Designing an antibody Fv against the fibronectin type-III domain of POMGNT2

The target was the fibronectin type-III domain of human protein O-linked-mannose beta-1,4-N-acetylglucosaminyltransferase 2 (POMGNT2), an enzyme that helps glycosylate alpha-dystroglycan.

Target sequence: ARCQASVHGASEARLTVSWQIPWNLKYLKVREVKYEVWLQEQGENTYVPYILALQNHTFTENIKPFTTYLVWVRCIFNKILLGPFADVLVCNT

Starting Fv: VH: QITLKESGPTLVKPTQTLTLTCTVSGFYLAFYNMHWIRQPPGKALEWLGVIESRDKKKYNAAFMSRLTITKDNSKNQVVLTMNNMDPVDTATYYCARSYHEYYELLYWGQGTLVTVSS VL: DIQMTQSPSSLSASVGDRVTITCKASQDIDYDLAWYQQKPGKAPKLLIYDADLRFTGVPDRFSGSGYGTDFTFTISSLQPEDIATYFCQQTKSGSPTFGQGTKLEIK

Predicted structure:
Amino acid sequence: ARCQASVHGASEARLTVSWQIPWNLKYLKVREVKYEVWLQEQGENTYVPYILALQNHTFTENIKPFTTYLVWVRCIFNKILLGPFADVLVCNT
Amino acid sequence: QITLKESGPTLVKPTQTLTLTCTVSGFYLAFYNMHWIRQPPGKALEWLGVIESRDKKKYNAAFMSRLTITKDNSKNQVVLTMNNMDPVDTATYYCARSYHEYYELLYWGQGTLVTVSS
Amino acid sequence: DIQMTQSPSSLSASVGDRVTITCKASQDIDYDLAWYQQKPGKAPKLLIYDADLRFTGVPDRFSGSGYGTDFTFTISSLQPEDIATYFCQQTKSGSPTFGQGTKLEIK
Repeated sequence: ARCQASVHGASEARLTVSWQIPWNLKYLKVREVKYEVWLQEQGENTYVPYILALQNHTFTENIKPFTTYLVWVRCIFNKILLGPFADVLVCNT
Repeated sequence: QITLKESGPTLVKPTQTLTLTCTVSGFYLAFYNMHWIRQPPGKALEWLGVIESRDKKKYNAAFMSRLTITKDNSKNQVVLTMNNMDPVDTATYYCARSYHEYYELLYWGQGTLVTVSS
Repeated sequence: DIQMTQSPSSLSASVGDRVTITCKASQDIDYDLAWYQQKPGKAPKLLIYDADLRFTGVPDRFSGSGYGTDFTFTISSLQPEDIATYFCQQTKSGSPTFGQGTKLEIK
């Protein structure tokens, strides 16, 4: 997984995270794949999950500039089958 | 290991308020929708309501005037409060978990029978 | 609310028989239908979701089909441990509703 950050305006940054779709999906009866993305500001004990549709393998969010974020991504197969989280991604804005 | 366990009184008098607690483990309560469902003896399941991961609540219209669902993420607890109990409310009460926007109920508690009588 | 009408209400069959249970929705729910097994004194267990997707660990003899308003649940070869009540659930709307159940007994 990769992340890119850019600053937009005085108090605003944009974080983009991208990842690759697992190649082994072709061996499963899969009607639907979504992605769960956890975004957590470093040092905070809270995080916000997002669910993205199948065609999304990038995630973009407006966030604080000059801040470190922890990003976790996993697959959701057919609504209820959860893949493992990828290695945490540390993103600096 | 994911577990859900309902606790509270098993006998309630008519007009009293029922309070049931669902204690969970093995997952982060903040990321899942938690439902209450009941089953009167010998009858179909009735969905009561849900508290969503971000604290939005939805209730079955037939019960919404007397239901409150709350949760405490730090205590791993979801609480059902149901006012003005009546003998027809006698049922086994279950808490159950769904994932985010979905309504499939993969994990259920064992249920607790609540009897409403004088 | 979407009403779920399940039939039959009860069913008696022999081990090895093919068993079929149906649910009909009062309006179009696409494929948003789940099937549960409930043994006496126990909470329901999810068997089938999205009309035909088998949950992990559910034996191949359990299957589902349907789209729109008419749905079918099948046990291809009934086993003694399949004695239970079976329910459908619509999962299309935020106020889910359940069928009244089919009590399955073995002759």

The site spanned beta strands and adjoining loops. The strands offered aromatic residues such as W38, Y47 and W72, the aliphatic P49, I51, I80, L81 and L82, and the charged E36 and R74. The loops added R31, N78, K79 and F85, among others.

Binder residues are labelled VH or VL, and numbering runs sequentially along each chain, without an antibody scheme. Each round made substitutions in the current lead, the best design up to that point, and was judged against it. All structures and binding outcomes here were computed, and none was measured. The starting Fv could not be placed on the target with confidence, so it had no reliable contacts to describe.

Round 1. VH Y32→F in CDR-H1 and VH Y99→N in CDR-H3 together left predicted binding essentially unchanged. The first removed a hydroxyl, and the second traded a large ring for a short amide. The placement of the Fv stayed uncertain, and the starting design remained the current lead.

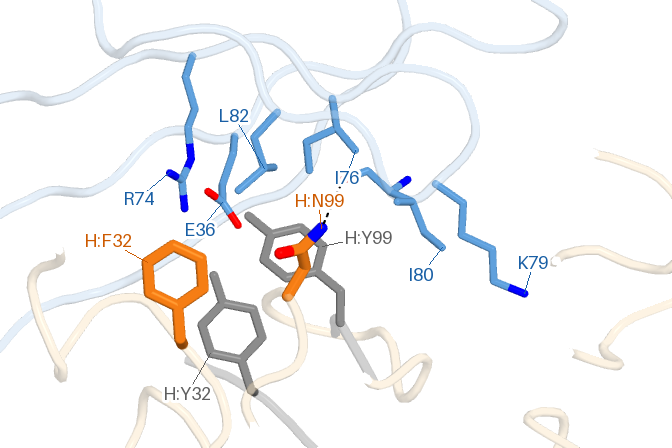
VH Y99→N and Y32→F with target R74, K79, I80 and L82, showing old side chains in gray, new ones in orange and target residues in blue. Only one of the repeated predictions is pictured each time, with dashes for its possible hydrogen bonds; the discussion ignores those that don't recur across predictions.

Round 2. VH Y102→D in CDR-H3 gave a poorer predicted binder and was dropped. A broad aromatic surface gave way to a small negative charge, but with neither version reliably docked, the cause could not be traced.

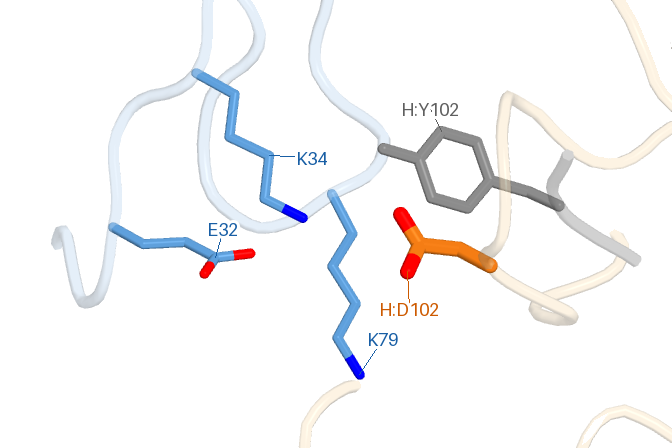
VH Y102→D with target E32, K34 and K79.

Round 3. VH H100→I in CDR-H3 was predicted to be neutral. Replacing the polar imidazole with a branched hydrocarbon did not settle the Fv on the target, and the current lead stood.

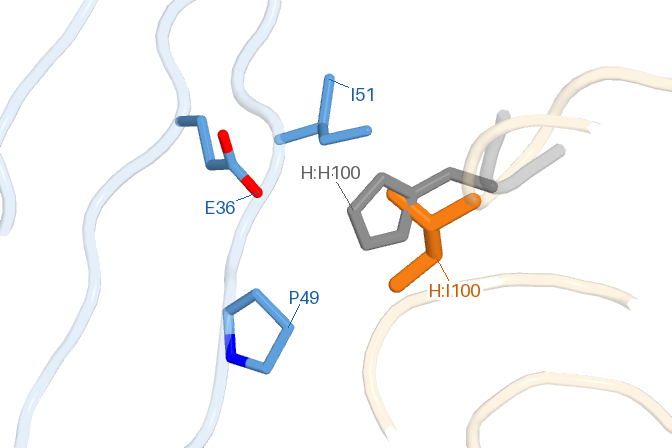
VH H100→I with target E36, P49 and I51.

Round 4. With VH Y28→S in CDR-H1, VH H100→I and VL F55→Y in CDR-L2, predicted affinity fell. No dependable contacts explained the loss. Since the isoleucine had been neutral alone, suspicion rested on the other substitutions or on the combination, and the set was discarded.

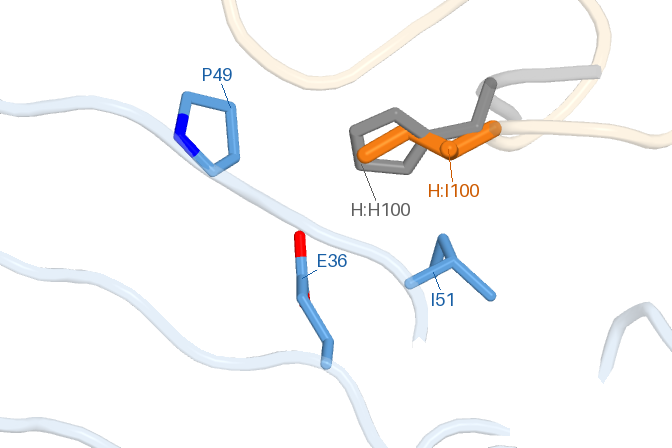
VH H100→I, one of this round's substitutions, with target E36, P49 and I51.

Round 5. VL D50→E in CDR-L2 left predicted affinity about the same and was not kept. It preserved the negative charge and extended its reach by one methylene, while the complex remained poorly defined.

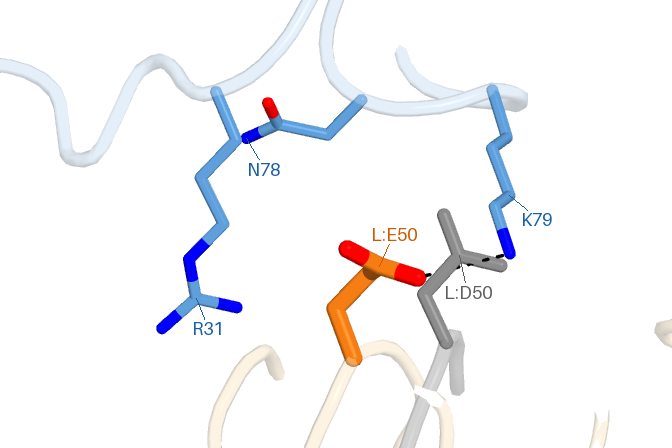
VL D50→E with target R31, N78 and K79.

Round 6. VL F55→Y, now on its own, was predicted to be neutral. The added hydroxyl brought no reliable placement and was not retained. By elimination, the loss in round 4 probably came from VH Y28→S or from the substitutions acting together.

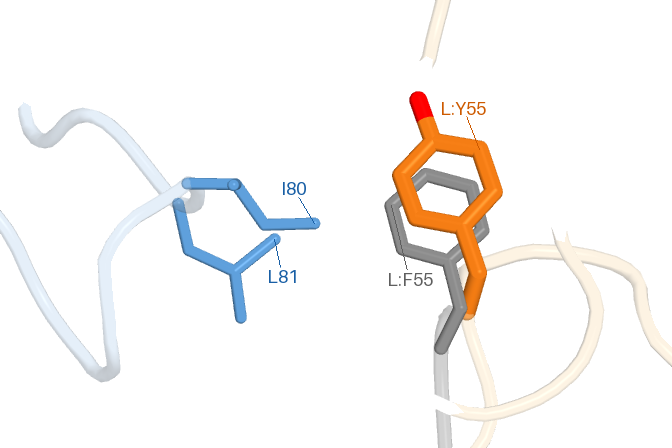
VL F55→Y with target I80 and L81.

Round 7. After VL Y31→W in CDR-L1, predicted binding was unchanged. Tryptophan offers more surface to bury than tyrosine, but no trustworthy interface emerged, and the tyrosine stayed.

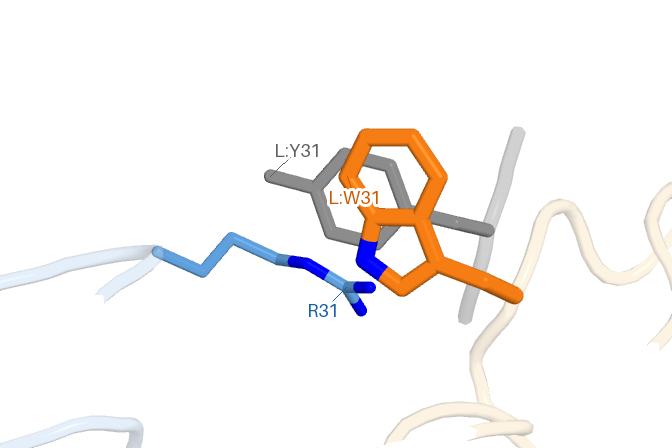
VL Y31→W with target R31.

Round 8. Pairing VH Y102→Q with VL K92→Y in CDR-L3 reduced predicted binding. One loop lost a ring, while the other gained one at the cost of a positive charge. Without a credible docked structure or a test of either alone, their effects could not be separated, and the pair was dropped.

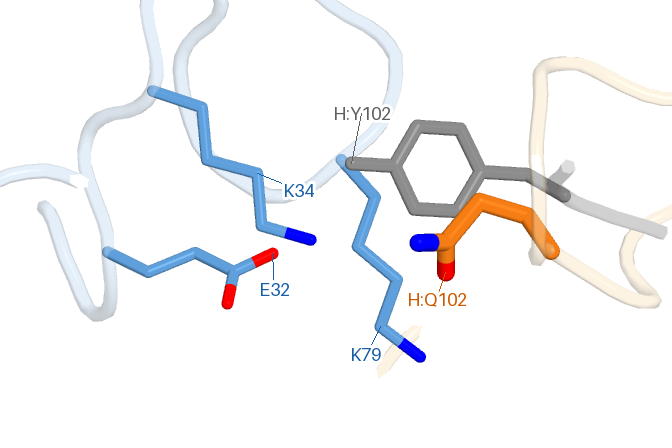
VH Y102→Q with target E32, K34 and K79.

Round 9. VH Y99→E, VH Y102→D and VL D52→W in CDR-L2 were together predicted to be deleterious. They made CDR-H3 considerably more acidic and took an acid from VL. Contacts were again uncertain, though round 2 suggested that VH Y102→D could have accounted for the loss. None was kept.

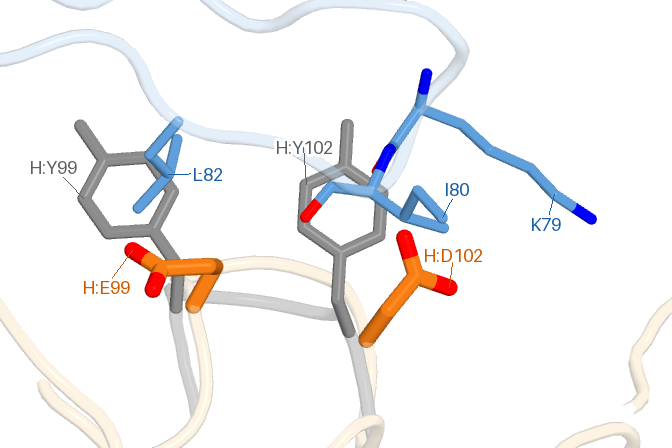
VH Y99→E and Y102→D with target K79, I80 and L82, the old binder superimposed on the new pose.

Round 10. VH Y99→R with VL L53→W in CDR-L2 made no appreciable difference to predicted binding. Adding a long cation and a bulky ring left the orientation of the Fv unresolved, and the current lead stood.

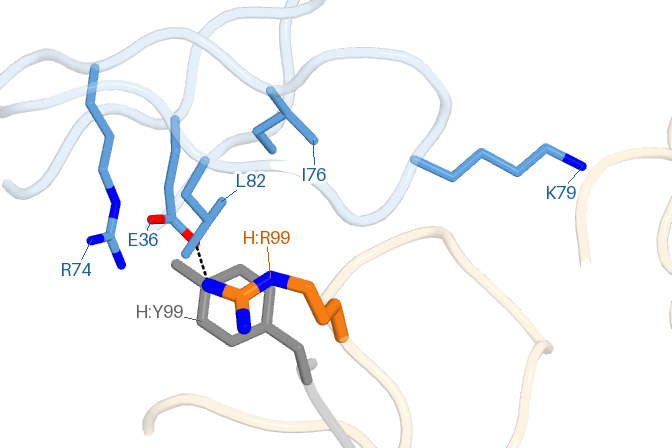
VH Y99→R with target E36, R74, K79 and L82.

Round 11. Combining VH Y32→A, VH H100→I and VL F55→Y gave lower predicted affinity, and the set was rejected. The last two had each been neutral alone, which hinted that losing the ring at VH 32 was costly. They had also appeared together in round 4, however, so their pairing could have been responsible, and there were no reliable contacts to decide the matter.

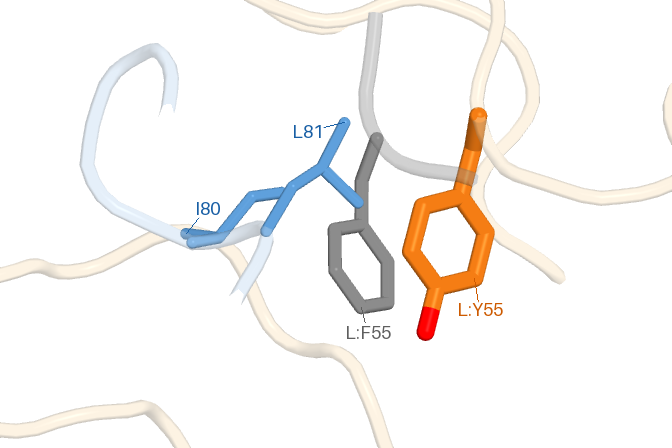
VL F55→Y, one of this round's substitutions, with target I80 and L81.

Round 12. VH Y99→N together with VH H100→I gave a better predicted binder, which became the current lead. The Fv now adopted a defined position. VH N99 hydrogen-bonded to the backbone of target K79 and I80 and rested against L82, while VH I100 lay against target E36, P49 and I51. A short amide suits exposed backbone, and isoleucine complements the nonpolar surfaces of proline and another isoleucine. The isoleucine had been neutral alone, as had the asparagine alongside VH Y32→F, so the two may have cooperated. Asparagine was never tested alone, though, and VH Y32→F might have masked its benefit in round 1.

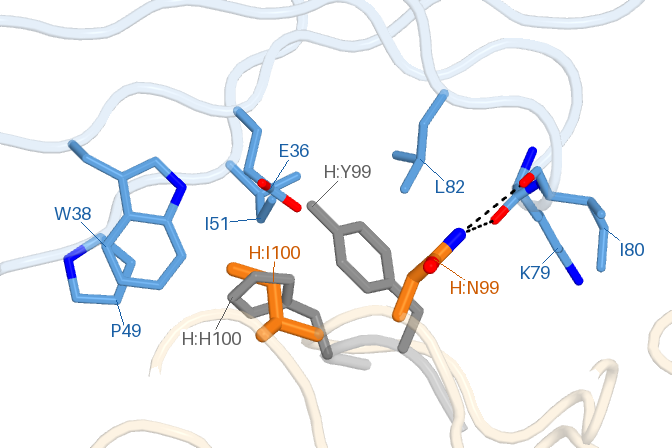
VH Y99→N and H100→I with target E36, P49, I51, K79, I80 and L82.

Round 13. The framework substitution VL Y49→M reduced predicted binding. The tyrosine had leaned on target N78 and I80, and with methionine the Fv could no longer be placed reliably. A flexible thioether chain probably could not replace the flat, rigid surface of the ring. The tyrosine stayed, a reminder that framework residues can be part of an interface.

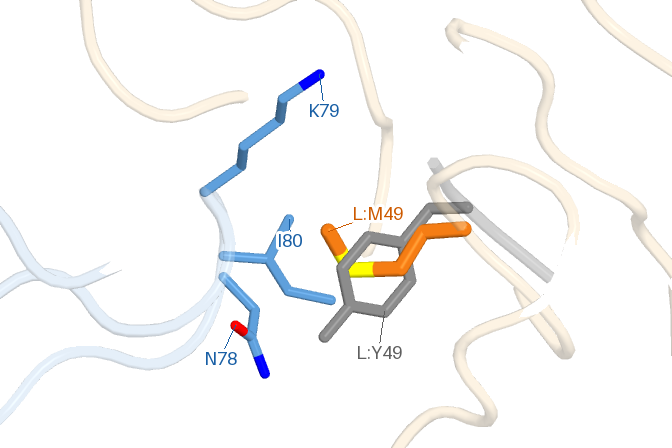
VL Y49→M with target N78, K79 and I80.

Round 14. With VH A30→I and Y32→A in CDR-H1 and VH Y103→R in CDR-H3, predicted affinity was slightly lower. VH A30 had only grazed target W38, whereas isoleucine reached target Y47. VH Y32 had hydrogen-bonded to target R74 and touched L82, and alanine did neither. VH 103 made no lasting contact as either residue. Elsewhere, VL Y49 gained a hydrogen bond to the backbone of target N78, but VH R97 came near the like-charged target R74. VL D50 lost its salt bridge and backbone hydrogen bond to target R31, and VH Y102 lost touch with target I76. The losses seemed to narrowly outweigh the gains, and the current lead stood.

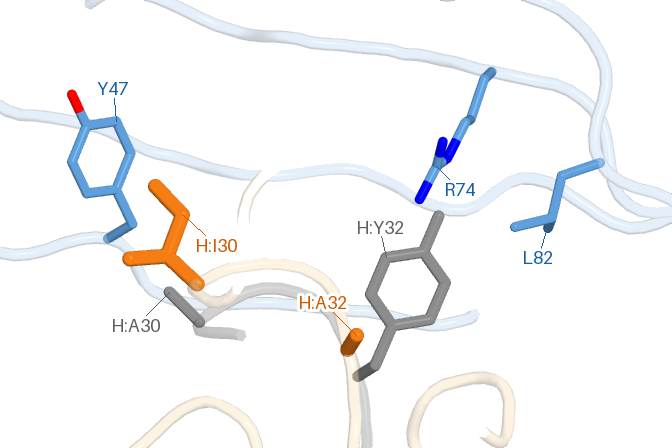
VH Y32→A and A30→I with target Y47, R74 and L82.

Round 15. VH F31→S in CDR-H1 was predicted to be deleterious. The phenylalanine had nestled among target W38, Y47 and F85, and with serine the complex lost its defined arrangement. A small polar side chain was presumably unable to cover this aromatic patch, so the phenylalanine was retained.

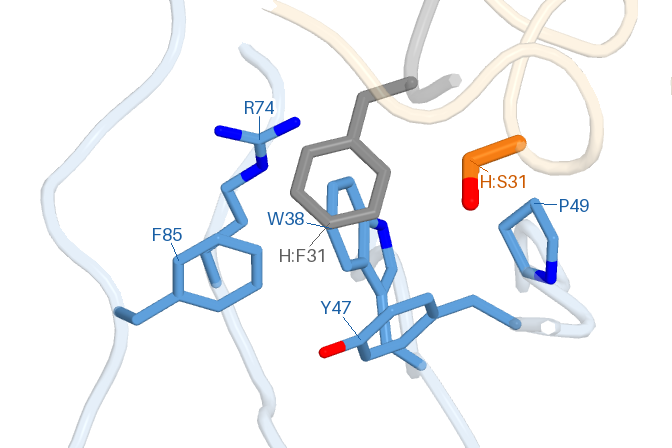
VH F31→S with target W38, Y47, R74 and F85.

Round 16. When VH A30→I was made alone, predicted affinity rose. The glancing contact of alanine with target W38 again gave way to isoleucine against Y47, where the larger side chain probably buried more of the ring. VL F55 also gained contact with target L81, while VH Y102 again lost target I76. This design became the current lead. Because round 14 had started from the same parent, its slight loss could now be attributed to VH Y32→A, VH Y103→R or both, with the contacts pointing toward the former.

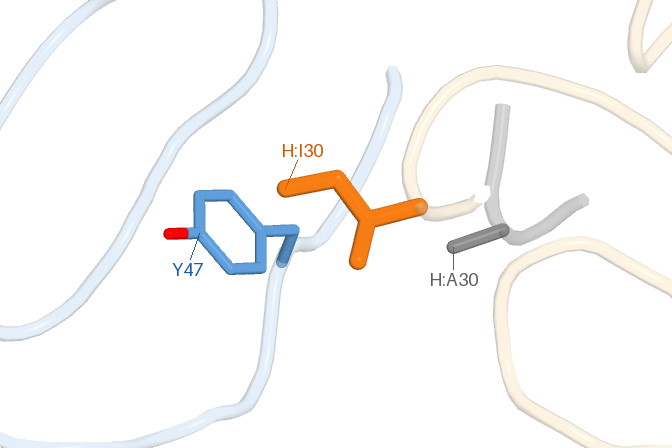
VH A30→I with target Y47.

Round 17. VH Y32→A, N99→Y and I100→L together gave a far poorer predicted binder. In the current lead, VH Y32 hydrogen-bonded to target R74 and lay against R74 and L82. VH N99 bonded to the backbone of target I80 and touched L82, and VH I100 fitted against target E36, W38, P49 and I51. The variant had no dependable placement and was rejected. Removing a ring, restoring bulk in place of the amide and shifting the branch point of an aliphatic side chain could each have contributed, but this round isolated none of them.

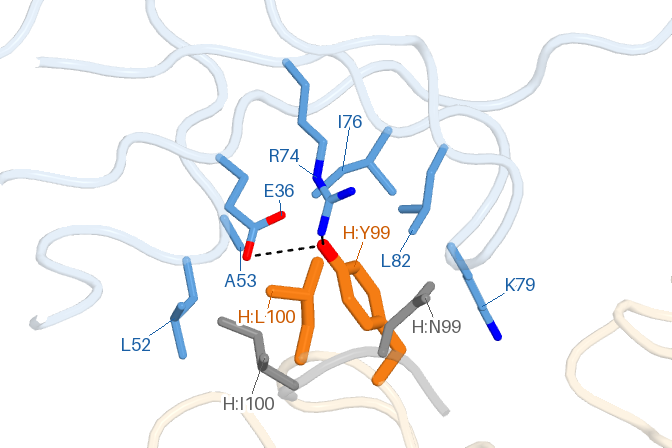
VH N99→Y and I100→L with target E36, R74, I76, K79 and L82.

Round 18. With VH Y28→S in CDR-H1 and VH Y102→Q and L106→Q in CDR-H3, predicted binding was improved, and all three were kept. VH 28 had no stable target contact before or after. At VH 102, tyrosine had touched target K79, while glutamine lay along both K79 and I80. At VH 106, glutamine preserved the contact that leucine had made with target I80. Glutamine can rest its methylenes on a nonpolar neighbour while leaving its amide solvated, which may have suited this spot, but no single substitution could be credited. VH Y28→S and Y102→Q had belonged to losing sets in rounds 4 and 8, so their effects probably depended on the surrounding sequence or were outweighed there.

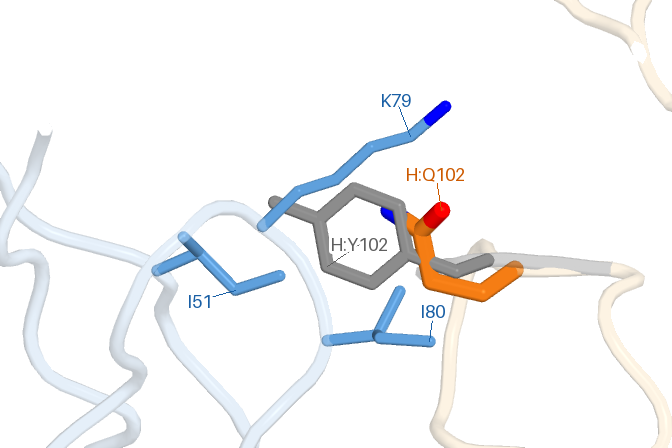
VH Y102→Q with target I51, K79 and I80.

The round 18 design was the best overall: VH: QITLKESGPTLVKPTQTLTLTCTVSGFSLIFYNMHWIRQPPGKALEWLGVIESRDKKKYNAAFMSRLTITKDNSKNQVVLTMNNMDPVDTATYYCARSNIEQYELQYWGQGTLVTVSS VL: DIQMTQSPSSLSASVGDRVTITCKASQDIDYDLAWYQQKPGKAPKLLIYDADLRFTGVPDRFSGSGYGTDFTFTISSLQPEDIATYFCQQTKSGSPTFGQGTKLEIK

It carried VH Y28→S, A30→I, Y99→N, H100→I, Y102→Q and L106→Q, with VL unaltered. It was a far better predicted binder than the starting Fv, although its interface was modelled with only moderate confidence.

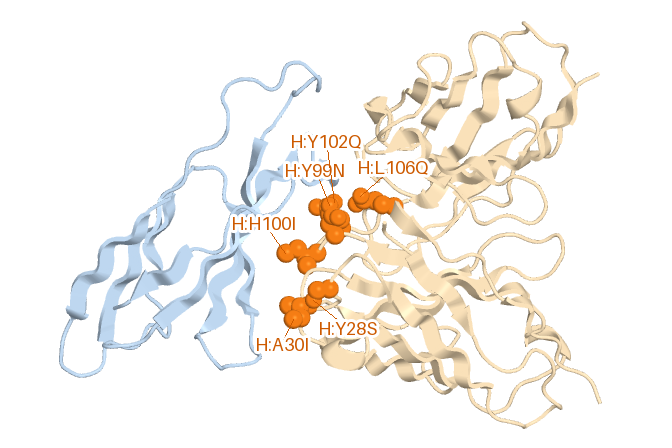
The whole final complex, with the target in pale blue, the binder in pale orange and side chains that differ from the start as orange spheres.

On the aromatic part of the site, the predictions favored substantial hydrophobic side chains in CDR-H1: isoleucine at VH 30 against target Y47, and phenylalanine at VH 31 among target W38, Y47, W72 and F85. Tyrosine at VH 32 supplied both a hydrogen bond to target R74 and a ring against L82. In CDR-H3, they favored a short amide at VH 99 to meet the backbone of target I80, paired with isoleucine at VH 100 against target E36, W38, P49 and I51. Glutamines at VH 102 and 106 were accommodated beside target I80.

Around this core, the final model placed the rings of VL Y49 and F55 against target I80. Acids met the target's basic loop residues, with VH E104, VL D32 and VL D50 forming salt bridges to K79, and VL D52 to R31. The case for these acids rested mainly on modelled contacts.

The predictions argued against a small polar residue at VH 31, methionine in place of the VL Y49 ring and, at least in the starting background, aspartate at VH 102. Every set containing alanine at VH 32 also fared worse, most sharply when the asparagine and isoleucine at VH 99 and 100 were replaced along with it.